The target is coenzyme PQQ synthesis protein D (PqqD) from Halomonas.

Target sequence: MSNPLLENTALLVRTPNLIAADLDGELVMMDAQAGCYYGISGVGTRAFELLETPISIDGLVEIITHEYEVGPETCRREMQAFVQALMENGLVRPVSQ

Starting binder, our first template: RNIAFFRLRVRRRLEEDDEEAEEAFRRIMRRIFEFIEEMRREMRRGDRRERRRLRREFRSRLEEEAKEIIREFEEENGGPFTVENTPIVETD

This is the structural model for those sequences.
């Protein structure tokens, strides 16, 4: 089977055991085997914090629109793109495969 | 508020499959990580204004430092390593 499409209700969580450093609200992560460093800032840092426990894109949007001045449509579009990018780089994965 | 998500990747050019190149790669990655830890310590010691400035400059300072570290191991673009800094997500 192909990978399922990313659904707004599917539960997602951080990849376990990421090596990370918090730089006063910015996050830096390392994948030494791939030779990559990743940086996350802004609202993305809050979203990545929320991903420490299982949460869906719908869940992220709900929390973030109550914490930040952003419209729900804009927030959803941005969260969809951000989460997709996190998954493509191995930083986030679906809960229970 | 913005979302920014970037990736900085250190890559070997082609196929230098020797122990010296692999050791150099590991040293470069270690040096970059040490710089990140140093920035973290600097932010913890700084006042609110200094922390805001460091947060703002972090991406560019990291890229510049990575390039400088690689330059120390290589002179020009003929060396075995490059760095790519890719903005993956950036919103207004």
């Amino acid at each position: 089977m192909s990978n399922p499409l990313l659904e707004n209700t599917a539960l997602l969580v951080r990849t376990p055991n990421l090596i990370a450093a918090d730089l006063d609200g910015e996050l830096v992560m390392m994948d030494a085997q791939a030779g990559c460093y990743y940086g996350i800032s802004g609202v993305g840092t809050r979203a990545f914090e929320l991903l420490e426990t299982p949460i869906s894109i719908d869940g992220l949007v709900e929390i973030i629109t109550h914490e930040y001045e952003v419209g729900p449509e804009t927030c959803r579009r941005e969260m969809q793109a951000f989460v997709q990018a996190l998954m493509e780089n191995g930083l986030v994965r679906p809960v229970s495969q | 508020r913005n979302i920014a998500f970037f990736r900085l990747r250190v890559r070997r050019r082609l196929e230098e499959d020797d122990e010296e190149a692999e050791e150099a790669f590991r040293r470069i990655m270690r040096r970059i990580f040490e710089f990140i830890e140093e920035m973290r310590r600097e932010m913890r010691r700084g006042d609110r204004r200094e922390r805001r400035r460091l947060r703002r400059e972090f991406r560019s300072r990291l890229e510049e430092e990575a390039k400088e570290i690689i330059r120390e191991f290589e002179e020009e673009n003929g060396g075995p390593f490059t760095v790519e800094n890719t903005p993956i997500v950036e919103t207004d």

Every structure and binding verdict here comes from prediction, and none has been measured.

## Variant 1

Suppose I claim that A4M, F6V and R40N make a better binder. Do you agree? The prediction disagrees: it binds worse, and the template stays.

In the template, the binder's A4 and F6 form backbone hydrogen bonds with the target's S41 and G39, pairing strand with strand. F6 also covers that glycine, while binder R40 touches target L23. Smaller side chains at 6 and 40 may leave those surfaces exposed, but the variant has no reliable pose to inspect.

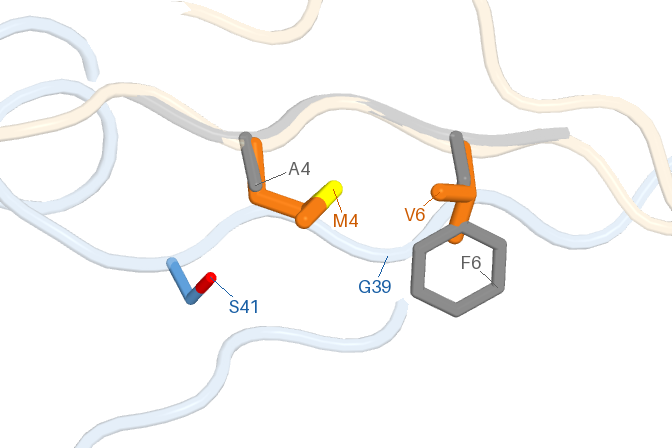
F6V and A4M near target G39 and S41, with old side chains gray, new ones orange and target residues blue. Dashes in these pictures mark polar contacts in a single prediction; some don't hold up in repeat predictions, and the text doesn't count them.

## Variant 2

Good or bad for binding: I3M, I32D and I36N? Very bad, by prediction.

Binder I3 nestles among the target's V43, G44, E78, M79 and F82. On the binder's first helix, I32 and I36 rest against target Y37. No dependable complex emerges, but putting charged and polar groups against that aromatic ring plausibly costs hydrophobic contact.

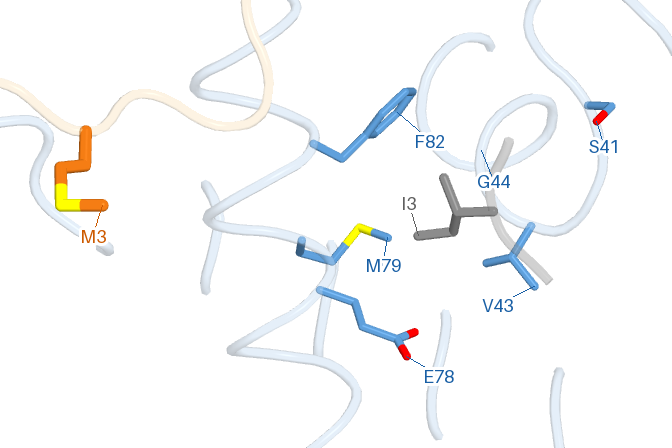
I3M, laid onto the earlier design's pose, near target V43, G44, E78, M79 and F82.

## Variant 3

Do you think V10A, I32T and R40G push affinity up or down? Down, the model says.

Binder V10 pairs through its backbone with target G35, while I32 and R40 touch target Y37 and L23. Every swap shrinks a side chain, and glycine can also loosen a helix. With the pose uncertain, we cannot single out a cause.

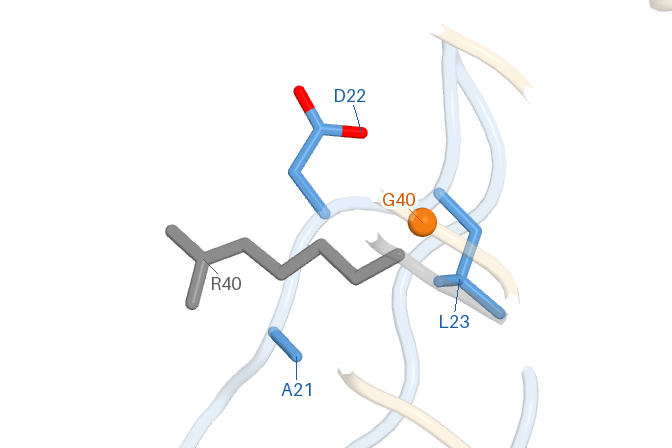
R40G beside target A21, D22 and L23.

## Variant 4

How do F6Y and E37Q change affinity? They probably leave it unchanged, so we keep the template.

Binder Y6 preserves the contacts with target G39, and also reaches and hydrogen-bonds to target E26. Binder position 37 only grazes target A21 either way. An extra hydrogen bond need not pay, perhaps because both partners must give up water to form it.

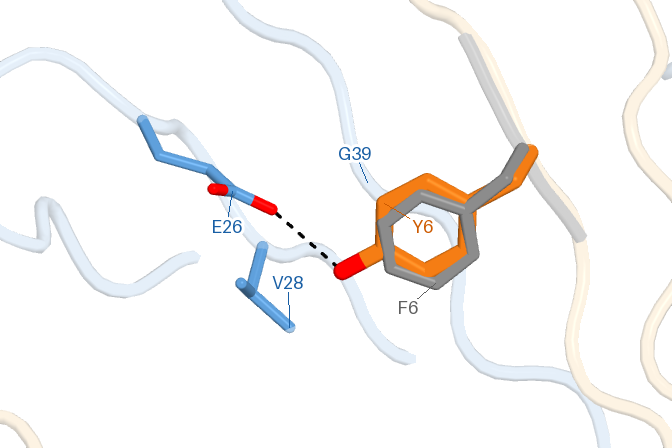
F6Y with target E26, V28 and G39.

## Variant 5

Is binding better after F6N, L8I and R55H, or not? It is predicted to be far worse.

The binder loses its ring over target G39 and alters L8, which lies along target Y37. It also loses R55, whose salt bridge to target D24 a shorter, mostly neutral histidine is unlikely to reproduce. Any of these could matter, since the model cannot place this variant with confidence.

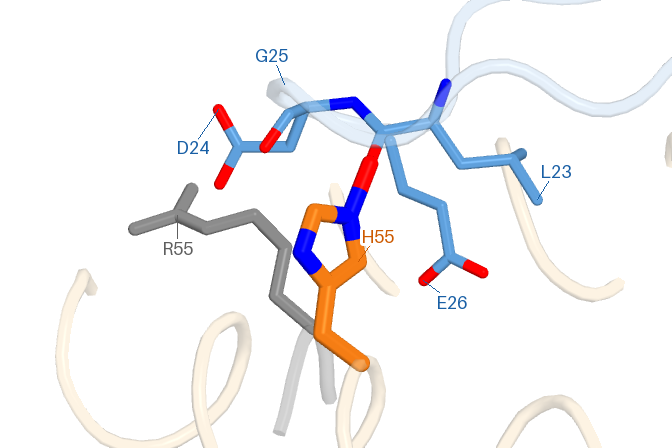
R55H near target L23, D24 and E26.

## Variant 6

Here is a claim: F5W, E37Q and M43V improve on the template. Agree or disagree? Disagree; predicted binding is worse.

Binder F5 occupies a largely hydrophobic pocket lined by target Y38, I40, F82, A85, L86, N89 and L91. Tryptophan may be too large for it, and valine may not reach target L23 as binder M43 does. No trustworthy pose confirms either idea.

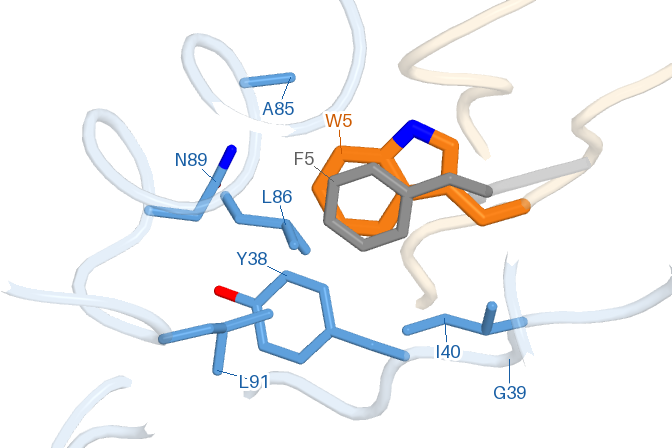
F5W among target Y38, I40, A85, L86, N89 and L91.

## Variant 7

Are A4L, F5Y and M43Y good or bad for binding? Bad, as computed, and the pose is unresolved.

Tyrosine would bring a hydroxyl into the greasy pocket around binder F5, and a rigid ring would replace flexible M43 beside target L23 and D24. Leucine adds bulk beside target S41. Positions 5 and 43 have now changed together twice, so their effects remain entangled.

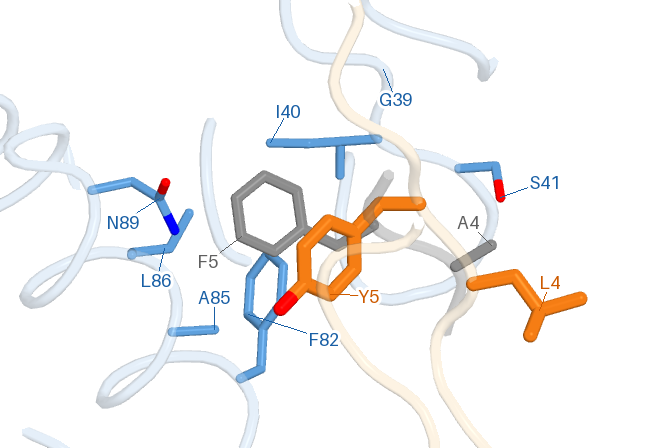
F5Y and A4L near target I40, S41, F82, A85 and L86.

## Variant 8

Which way would you expect N2R, R7I and F58Y to move affinity? Down, according to the model.

Binder N2 makes a backbone hydrogen bond to target V43. Binder R7 lies over target C36 and Y38 and hydrogen-bonds to N89, which isoleucine's side chain cannot do. Binder F58 meets target L23 and V28, where a hydroxyl may be unwelcome. Without a credible pose, these remain suspicions.

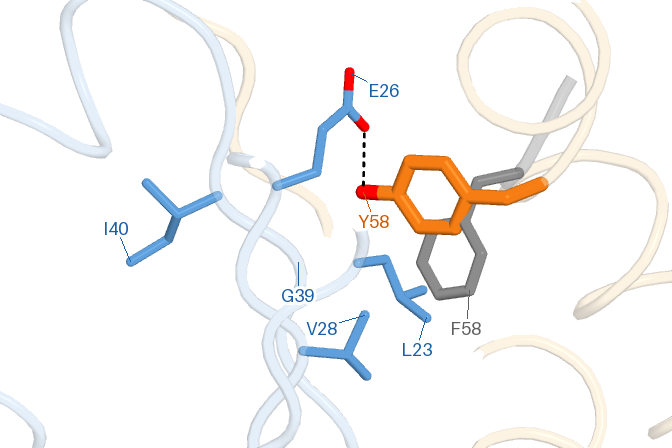
F58Y near target L23, E26 and V28.

## Variant 9

What do A4I, F6W and R40K do to affinity? They probably raise it a great deal, and this variant becomes the template.

Binder W6 keeps the pairing with target G39, extends onto Y38 and hydrogen-bonds to E26. Glycine has no side chain, so a broad ring can lie across it, which may explain why the variants with valine or asparagine here suffered. Binder I4 still pairs with target S41, and its branched shape suits a strand. Binder K40 only skims target D22 and L23, and I36 loses target V28. Tryptophan is an attractive explanation, but the swaps share the credit.

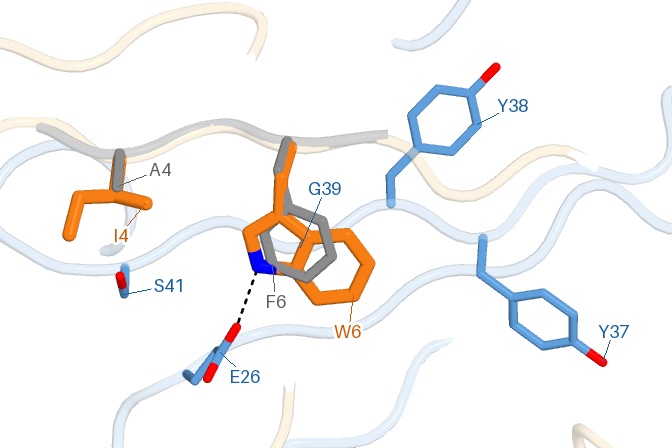
F6W and A4I with target E26, Y38, G39 and S41.

## Variant 10

Is binding better after I32V and I88K? No, the prediction is far worse.

Binder V32 still touches target Y37, but binder F33 loses its backbone hydrogen bond to that tyrosine, and I3 loses target M79. On the binder's second strand, I88 brushed target A85 and N89, whereas K88 finds no stable partner. Every replacement of I32 has come in a poorer variant, suggesting that its full bulk matters, though it never changes alone.

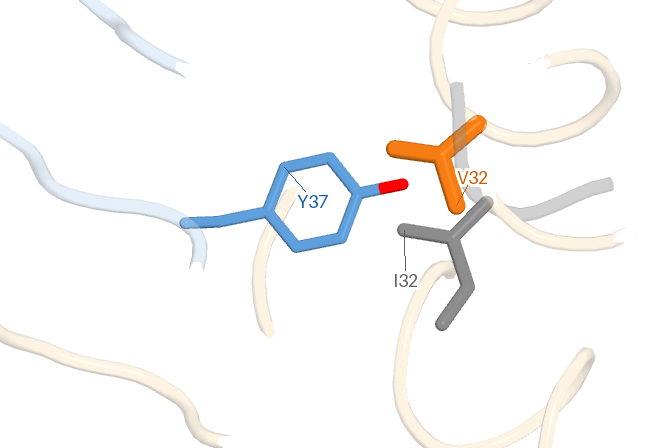
I32V against target Y37.

## Variant 11

I propose that I3L and F25L beat the template. Would you agree? The model does not; they are about equal, and the template stands.

Binder L3 keeps target E78 and F82, trading G44 and M79 for V43. Binder L25 gives up the phenylalanine's contact with target G35, while binder M29 picks up target M30 and C36. These gains and losses may simply balance.

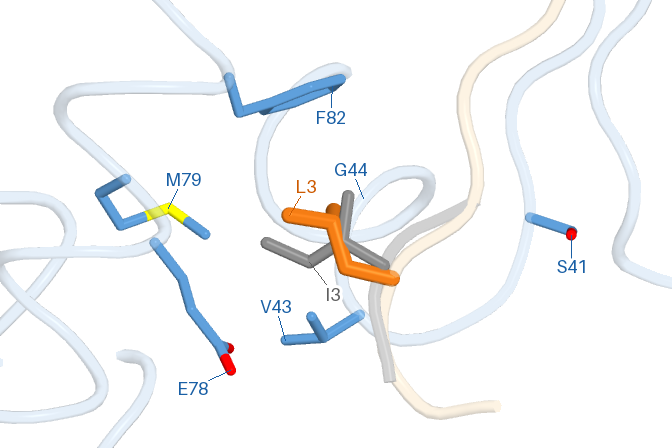
I3L among target V43, G44, E78, M79 and F82.

## Variant 12

Good or bad: N2R with I88V? Neither, in the prediction, so neither swap is kept.

Binder R2 retains the backbone bond to target V43, touches V43 and V70, and forms a salt bridge with E78. Binder V88 grazes target A85 and N89 as before. The bridge brings no evident gain, perhaps because water competes for charges at the interface's edge.

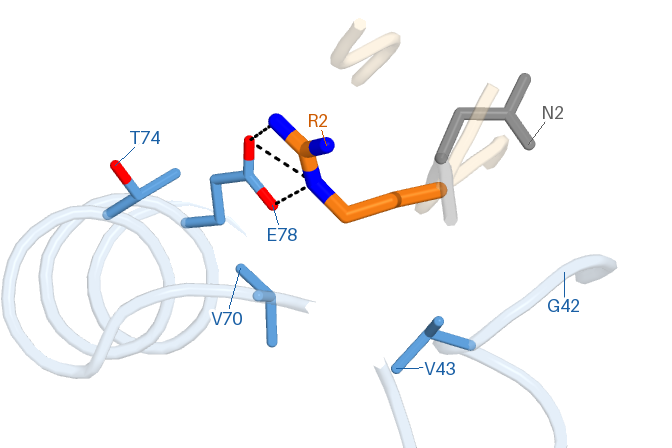
N2R near target V43, V70 and E78.

## Variant 13

What is your view of M39V and I88L: affinity up or down? Up, as modelled, and both join the template.

Binder L88 now rests on target Y38, which neither valine nor lysine managed. Leucine branches farther from the backbone than isoleucine, which may help it meet the ring. Binder V39 drops a faint contact with target L23, and F5 loses target N89. The new hydrophobic contact is a plausible cause, though it is not isolated.

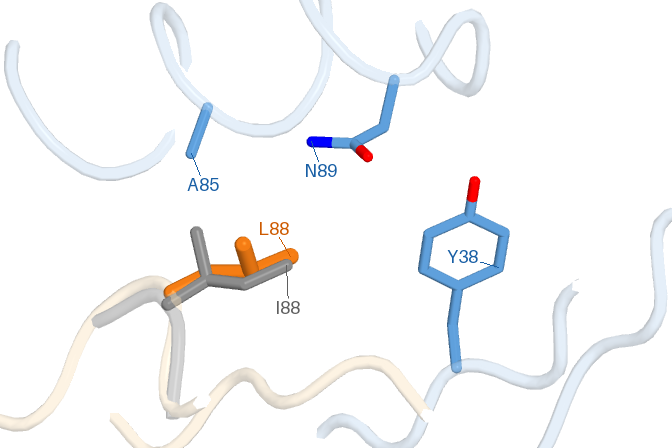
I88L with target Y38, A85 and N89.

## Variant 14

How do F25H, F73I and G79I change affinity? They probably raise it sharply, and we carry all three forward.

Binder F25 lay against target G35, whereas H25 only brushes G35 and A32. Binder positions 73 and 79 have no lasting target contact before or after. Binder M29 gains target C36, and F33 loses target M30. The contacts do not explain so large a gain; a change within the binder's own fold may contribute.

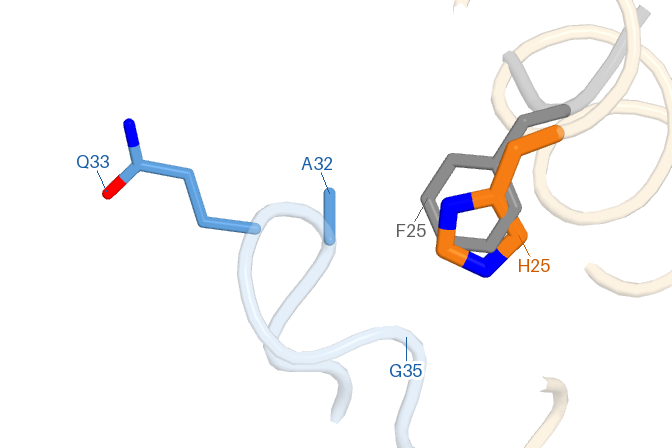
F25H near target A32, Q33 and G35.

## Variant 15

Is binding better after M43V, R55L and E74Y, or not? Not better; it is computed to be far worse.

Binder V43 loses methionine's contact with target L23. Binder L55 touches target L23 and D24 but cannot supply arginine's hydrogen bond to the D24 backbone. Binder position 74 stays clear of the target. The hydrogen bonds from binder W6 to target E26 and from binder F33 to target Y37 also vanish. Long side chains at 43 and 55 may help seat the binder.

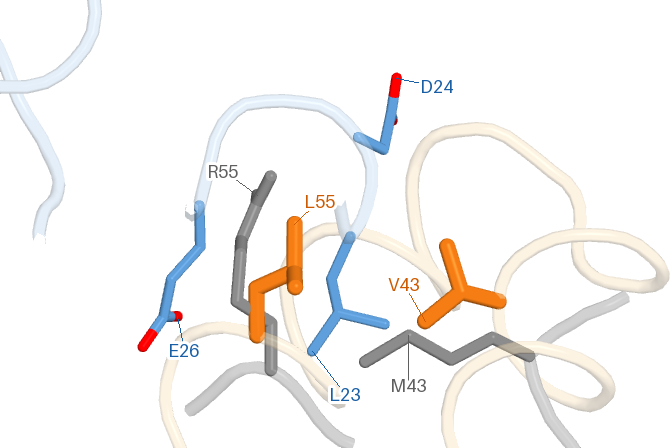
R55L and M43V beside target L23, D24 and E26.

## Variant 16

Say I claim that L8K and R51I make a better binder. Do you agree? Disagree; the prediction is about equal, and the template stays.

Binder K8 keeps the backbone pairing and lays its side chain along target Y37, although binder M29 and F33 lose their hydrogen bonds to that residue. Binder I51 still touches target D24, without arginine's salt bridge. That bridge seems dispensable, unless other changes compensate.

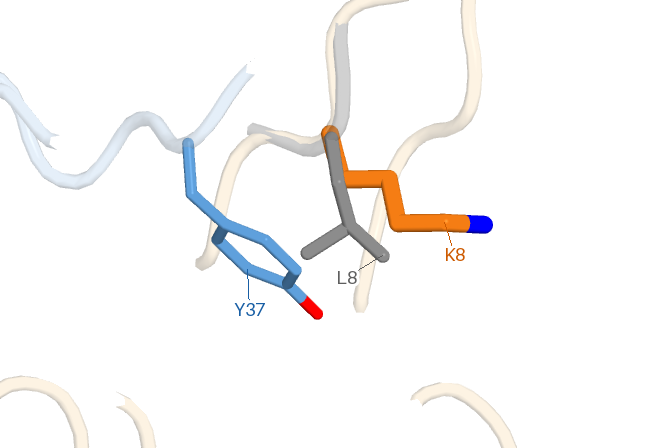
L8K alongside target Y37.

## Variant 17

Good or bad for binding: N2L and V10M? Very bad, the model says, and both are dropped.

Binder L2 and M10 retain their backbone bonds to target V43 and G35. Binder H25 gains a hydrogen bond to the backbone of target A32, while M29 loses target C36. These shifts hardly explain the fall. Valine's preference for strands might matter, as the variant with alanine there also fared worse.

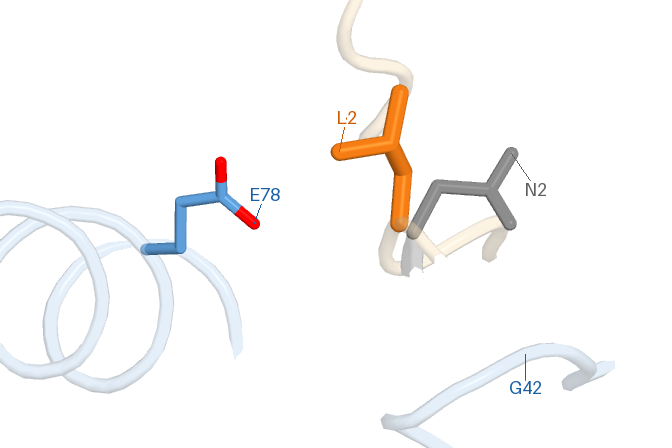
N2L near target G42 and E78.

## What this target wants

The best design is variant 14, predicted to bind far better than the start. It carries A4I, F6W, F25H, M39V, R40K, F73I, G79I and I88L.

Final sequence: RNIIFWRLRVRRRLEEDDEEAEEAHRRIMRRIFEFIEEVKREMRRGDRRERRRLRREFRSRLEEEAKEIIREIEEENGIPFTVENTPLVETD

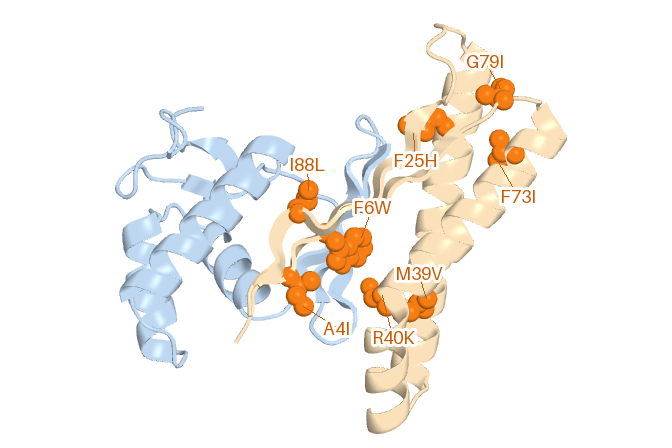
The final complex, with the target pale blue, the binder pale orange and side chains changed from the start as orange spheres.

The predictions favor a binder strand, within positions 2 to 10, whose backbone pairs with the target from V43 to G35. Along it they favor isoleucine or leucine at 3 near target F82, phenylalanine at 5 in the hydrophobic pocket, and a large aromatic at 6 over target G39. The best design has tryptophan there, with isoleucine at 4, arginine at 7 reaching target N89, and valine at 10.

Around that strand, they favor hydrophobic binder residues at 29, 32 and 36 against target Y37, leucine at 88 against Y38, and M43 and F58 against L23. Arginine at 55 supplies a hydrogen bond to the backbone of target D24.

They disfavor shrinking binder positions 6 or 32, enlarging 5, and replacing V10, M43 or R55, while extra polar contacts at the rim offer no clear gain. Since every variant combines swaps, each preference remains an inference.